User: The target is DhaM, the phosphoryl donor subunit of Enterococcus dihydroxyacetone kinase: MNGILLVSHSKKITDGLKEMIEEMIGTDSKASIYSLGGMEDGRLGTSATKILDGIQECKDFRNIFIFCDIGSAVLSAEVAIEMASEELLKKIMLIDAPLVEGAFTVSVQASVMNSKEDILKDILSYY

The starting design is a 64-residue minibinder: MKLTAEEKIQREQETLEEIRRIFGEDDKSPFMVMLRGVLALVPYAKSNPVALKVLERFYDYFIG

Predicted structure:
């Protein structure tokens, strides 16, 4: 199992991206997609707590890939990663790629592949 | 003329691969990034139903 964590200031952006990815890979695959955009109540913003909760839901997964749309979302994700346990830190990768094409590519490959090296090979070669 | 399911899948994969060849490896447009990501699943398509499904759905949504 691989966790794909989508972070944006907009819950609607990450909900829409999750829907598009799940249309491609189905909801019963090795990749689980988490819409973590917006605040806990759905307002615009980012929440390190919401992101950390998503990380914790993936605690038994092999890899956790995090994608953000802009810089302040990256800061919230970094705070959440710092709050995660040392065991989880080995599994967490904050990916420096555009949210839409990066999360799509990694999700389709993670739905089939297990190795983080295989999953990240293409996307890291572009960015 | 009707194609078998296998023949349809093969033609769809060939079309996606031709698009990749036409635009080249350096095109970083969002579509081409996603296309290459999906094409990385081709070696898995015979043994993994998810890989096959992703290839078919990508083709249907973006080409067909």
């Amino acid at each position: 199992m691989n966790g794909i964590l989508l972070v944006s200031h907009s819950k609607k952006i990450t909900d829409g991206l999750k829907e598009m990815i799940e249309e491609m890979i189905g909801t019963d695959s090795k990749a689980s997609i988490y819409s973590l955009g917006g605040m806990e109540d759905g307002r615009l913003g980012t929440s390190a707590t919401k992101i950390l909760d998503g990380i914790q839901e993936c605690k038994d997964f092999r890899n956790i890939f995090i994608f953000c749309d802009i810089g302040s979302a990256v800061l919230s994700a970094e705070v959440a990663i710092e709050m995660a346990s040392e065991e989880l830190l080995k599994k967490i990768m904050l990916i420096d790629a555009p949210l839409v094409e990066g999360a799509f590519t990694v999700s389709v490959q993670a739905s089939v592949m297990n190795s983080k090296e295989d999953i990240l090979k293409d996307i890291l070669s572009y960015y | 003329m009707k194609l078998t399911a296998e023949e349809k899948i093969q033609r769809e994969q060939e079309t996606l691969e031709e698009i990749r060849r036409i635009f080249g490896e350096d095109d970083k447009s969002p579509f081409m990034v996603m296309l290459r990501g999906v094409l990385a699943l081709v070696p898995y398509a015979k043994s993994n139903p998810v890989a096959l499904k992703v290839l078919e759905r990508f083709y249907d949504y973006f080409i067909g």

Where do they meet?

Model: The binder's second and third helices cover a mostly helical patch. Its nonpolar residues include the target's Met24, Phe104, Val108 and Val112, bordered by Glu23, Glu101 and Tyr126. All structures and outcomes here are computed predictions, untested by experiment.

User: Would the K53E/F58Y variant be predicted to bind less well than the starting design?

Model: Yes, less well. In the binder's third helix, Glu53 gives up lysine's light touch on the target's Met24, while Tyr58 still rests on Phe104. The added hydroxyl may suit that nonpolar spot poorly, but the charge reversal could also be responsible.

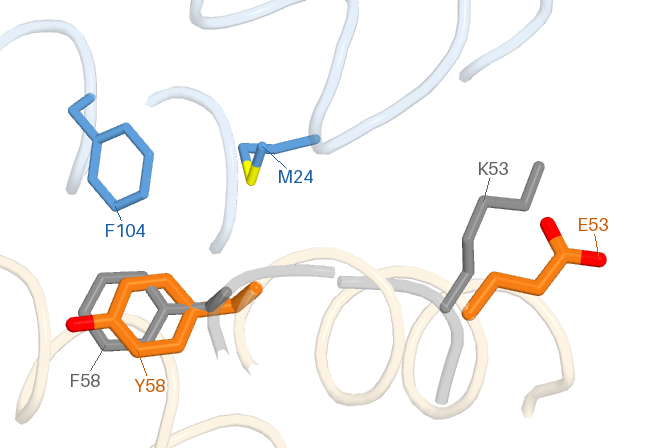
K53E/F58Y near the target's Met24 and Phe104, with old side chains gray, new ones orange and target residues blue. In every panel, a dashed line is a polar contact in that particular model; only those that persist from model to model count as bonds in the text.

User: True or false: M34L/A51W strengthens predicted binding.

Model: False; it gets far weaker, with no reliable placement of the binder. Originally Met34 lies against the target's Glu101 and Phe104, and Ala51 against Val112. Tryptophan may not fit alanine's space, though branched leucine could also hurt.

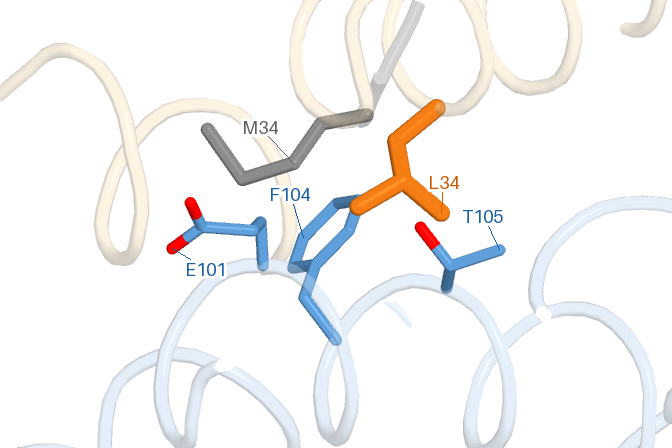
M34L overlaid on the earlier pose, with the target's Glu101, Phe104 and Thr105.

User: Does P30H/V50W reduce predicted affinity?

Model: Yes, sharply. The binder's His30 adds a hydrogen bond to the target's Glu101, but Trp50 leaves Val112 for Asp28 and Ser29, and Met34 loses Glu101. The bulky ring may disturb the fit more than the new bond repays.

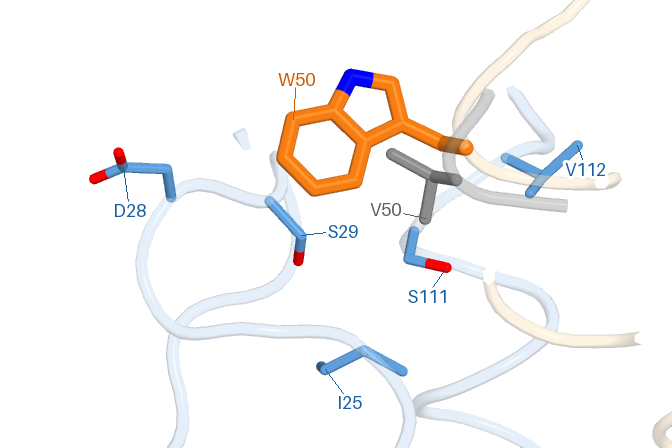
V50W with the target's Ile25, Asp28, Ser29, Ser111 and Val112.

User: Would M32H/N48D be expected to bind less well?

Model: No, better, so it becomes the current lead. His32 in the second helix grazes the target's Tyr126, where methionine had no lasting contact. Loop residue Asp48 sits against Val112 as asparagine did. These small differences don't explain the gain.

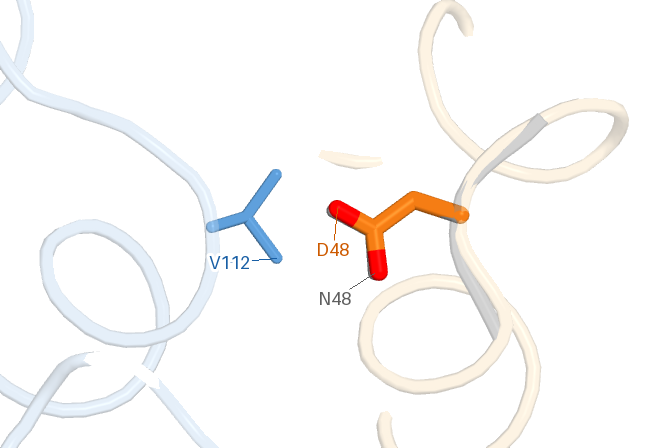
N48D beside the target's Val112.

User: True or false: adding R36E/A51S improves predicted binding.

Model: False; it weakens greatly, and no dependable pose emerges. In the current lead, Arg36 hydrogen-bonds to the target's Tyr126, and Ala51 meets Val112. Glutamate might be repelled by nearby Asp122, while serine puts a hydroxyl against a nonpolar surface.

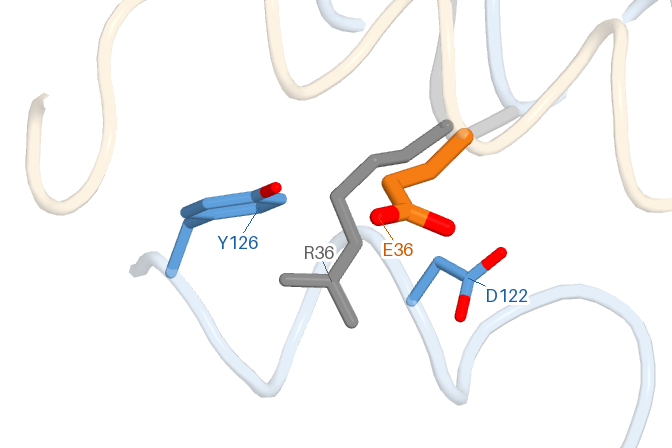
R36E overlaid on the earlier pose, with the target's Asp122 and Tyr126.

User: Does K2N/V54I lower the computed affinity?

Model: No, it raises it, and both mutations join the current lead. The binder's position 2 stays off the interface. Ile54 keeps valine's partners, the target's Ile25 and Val108, and its extra carbon plausibly fills the space better. The binder's Arg57 also gains a hydrogen bond to the Met24 backbone, while Asp48 eases away from Val112.

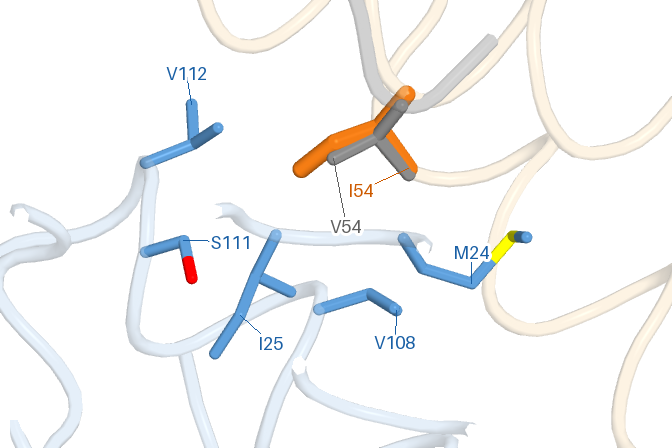
V54I among the target's Met24, Ile25, Val108, Ser111 and Val112.

User: Would K28E/V50K bind less well than this lead in the predictions?

Model: Yes, far less well, without a trustworthy pose. The binder's Lys28 had lain against the target's Tyr126 and hydrogen-bonded to its backbone, which glutamate's side chain could not do. Lys50 also brings charge to valine's nonpolar contact with Val112. Either could be costly.

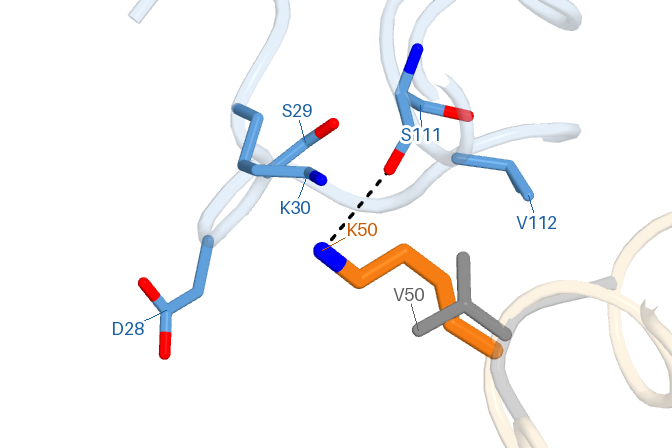
V50K with the target's Asp28, Ser29, Lys30, Ser111 and Val112.

User: True or false: R36K/V38A strengthens modelled binding.

Model: False; it is essentially unchanged, and the lead stays. Lys36 still leans on the target's Tyr126 but loses arginine's hydrogen bond there and its salt bridge to Asp122. Ala38 only brushes Val108, whereas valine met both Val108 and Phe104. These losses appear tolerable.

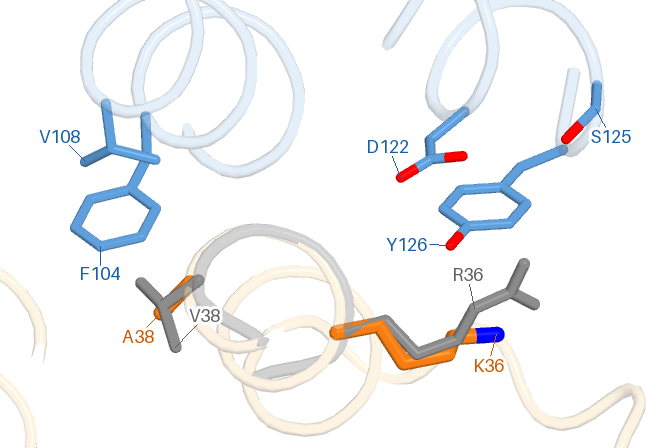
R36K/V38A with the target's Phe104, Val108, Asp122, Ser125 and Tyr126.

User: Does D26K/A40G reduce predicted affinity?

Model: No, it leaves it about as is. Lys26, in a binder loop, newly skims the target's Ser125 and Tyr126, and Gly40 remains marginal beside Gln109 and Met113. The binder's Lys28 gains Tyr127, while Tyr61 loses Glu23 and Phe62 loses Met24, perhaps an even trade.

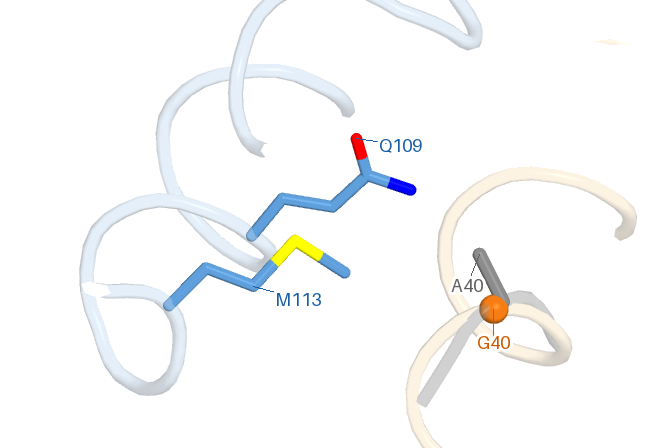
A40G near the target's Gln109 and Met113.

User: Would M34A/F62W be expected to bind less well?

Model: Yes, much less well. Ala34 keeps the target's Phe104 but loses Glu101. Trp62 scarcely reaches Met24, whereas phenylalanine nestled against Met20 and Met24. The binder's Arg36 salt bridge goes too. One side chain may be too small and the other too large.

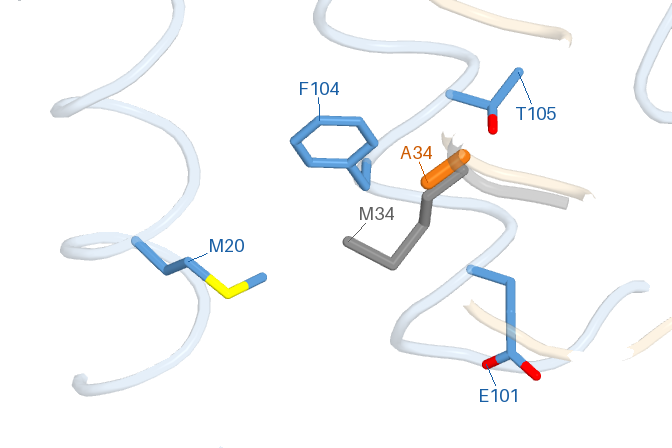
M34A with the target's Met20, Glu101, Phe104 and Thr105.

User: True or false: R36K/A40G improves predicted binding.

Model: False; it barely changes. Lys36 again keeps its packing on the target's Tyr126 without arginine's polar bonds, and Gly40 makes only glancing contacts. Arginine's salt bridge seems dispensable.

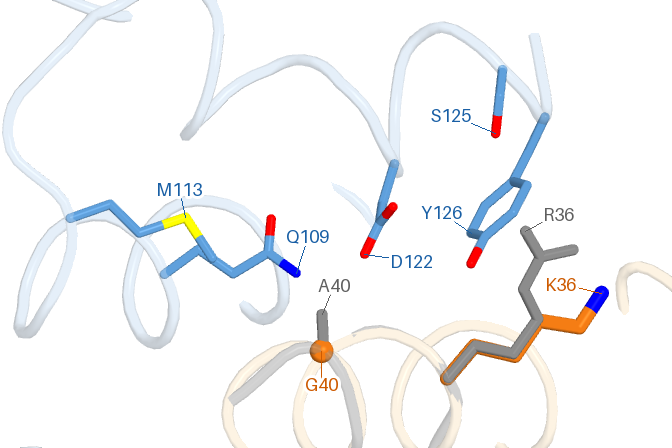
R36K/A40G with the target's Gln109, Met113, Asp122, Ser125 and Tyr126.

User: Does R36K/L41A lower the computed affinity?

Model: Yes, greatly. Lys36 behaves as before, which points to L41A. In the second helix, leucine spans the target's Val108, Gln109 and Val112, while alanine hardly reaches the valines. The binder's Gly37 also loses its backbone hydrogen bond to Gln109, and Val50 and Ala51 leave Val112, suggesting that Leu41 seats both helices.

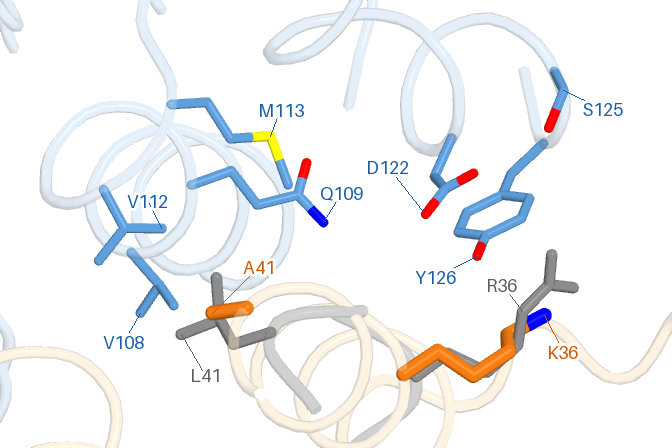
R36K/L41A with the target's Val108, Gln109, Val112, Met113, Asp122, Ser125 and Tyr126.

User: Would Y44H/Y61H be predicted to bind less well?

Model: Yes, by a wide margin. His44 keeps the target's Val112 but loses Met113. His61 keeps Met24 but loses tyrosine's packing and hydrogen bond with Glu23. The binder's Val50 also leaves Val112. Smaller, more polar rings probably cover these edges less fully.

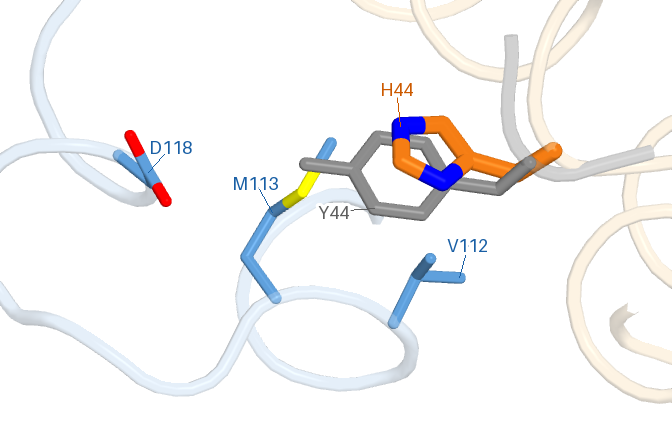
Y44H with the target's Val112, Met113 and Asp118.

User: True or false: D27N/V38A strengthens predicted binding.

Model: False; it gets weaker. Asn27, like aspartate, just grazes the target's Tyr126, and Ala38 again loses Phe104. Since V38A was tolerated alongside R36K, the cause may be the lost loop charge or the combination; the contacts don't settle it.

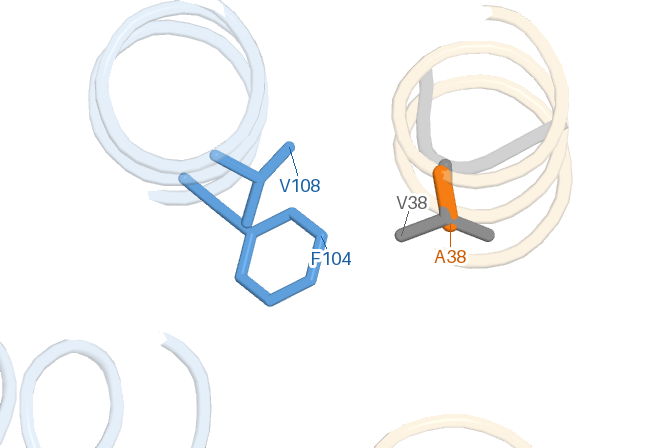
V38A with the target's Phe104 and Val108.

User: Does L41A/D48Y reduce the expected affinity?

Model: Yes, severely, leaving no credible pose. Asp48 had only skimmed the target's Val112, while Leu41 sat firmly on Val108, Gln109 and Val112. This fits the earlier loss with L41A, though the loop tyrosine may contribute.

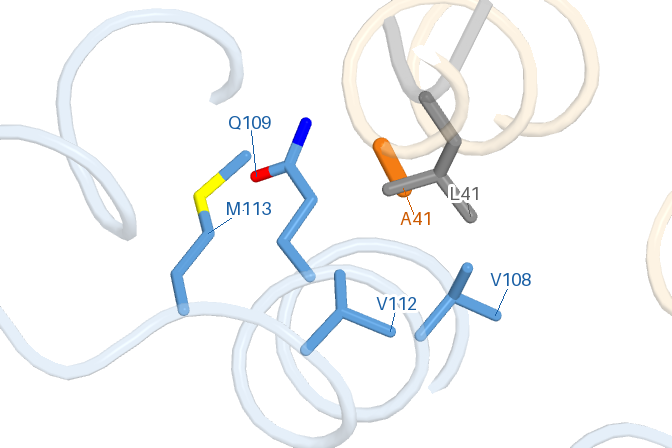
L41A with the target's Val108, Gln109, Val112 and Met113.

User: Would L41I/Y44R bind less well in the predictions?

Model: Yes, less well. Ile41 keeps leucine's partners, and Arg44 still lies on the target's Val112 and Met113. However, the binder's Arg36 loses its salt bridge, Ala51 leaves Val112, and Arg57 loses its bond to Met24. The altered shapes may shift the helices.

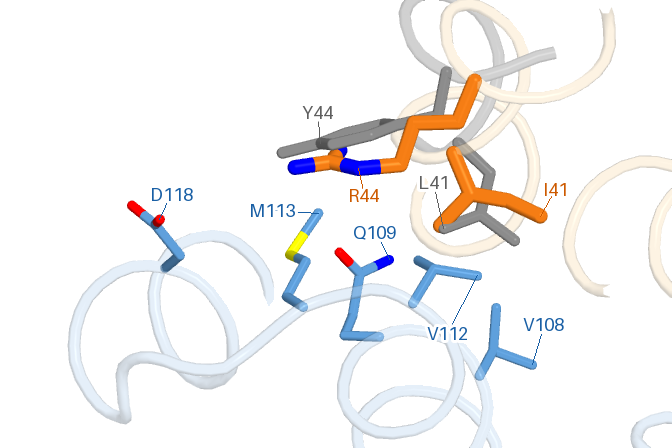
L41I/Y44R with the target's Val108, Gln109, Val112, Met113 and Asp118.

User: Which design comes out best?

Model: The one carrying K2N/M32H/N48D/V54I, predicted to bind better than the start through a confidently modelled interface: MNLTAEEKIQREQETLEEIRRIFGEDDKSPFHVMLRGVLALVPYAKSDPVALKILERFYDYFIG

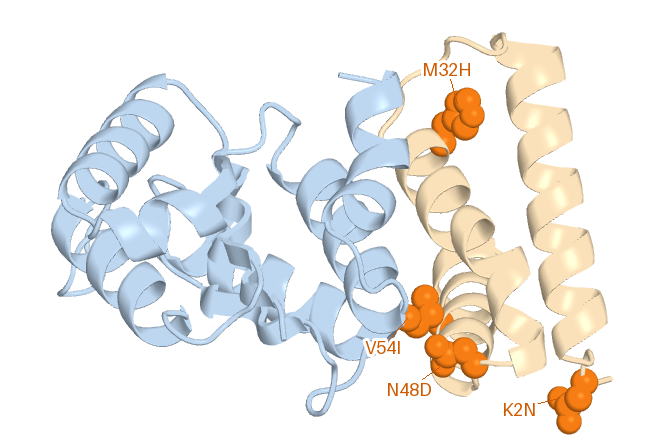
The final complex, with the target pale blue, the binder pale orange and the mutated side chains as orange spheres.

User: What does this target want from a binder?

Model: The predictions favor closely fitted nonpolar side chains over the target's Phe104, Val108 and Val112. The clearest case is the binder's Leu41, accompanied by Met34, Val50, small Ala51, Ile54 and Phe58. At the edges, they favor aromatic Tyr44 on the target's Met113, and Tyr61 and Phe62 on Met24. Near the target's Tyr126, they favor keeping the binder's Lys28 and either arginine or lysine at 36.

They disfavor shrinking the binder's Leu41, tryptophan at 50, 51 or 62, polar replacements facing the target's Val112, and acidic residues at binder positions 28 and 36. Because the mutations come in pairs, most of these individual preferences remain inferences.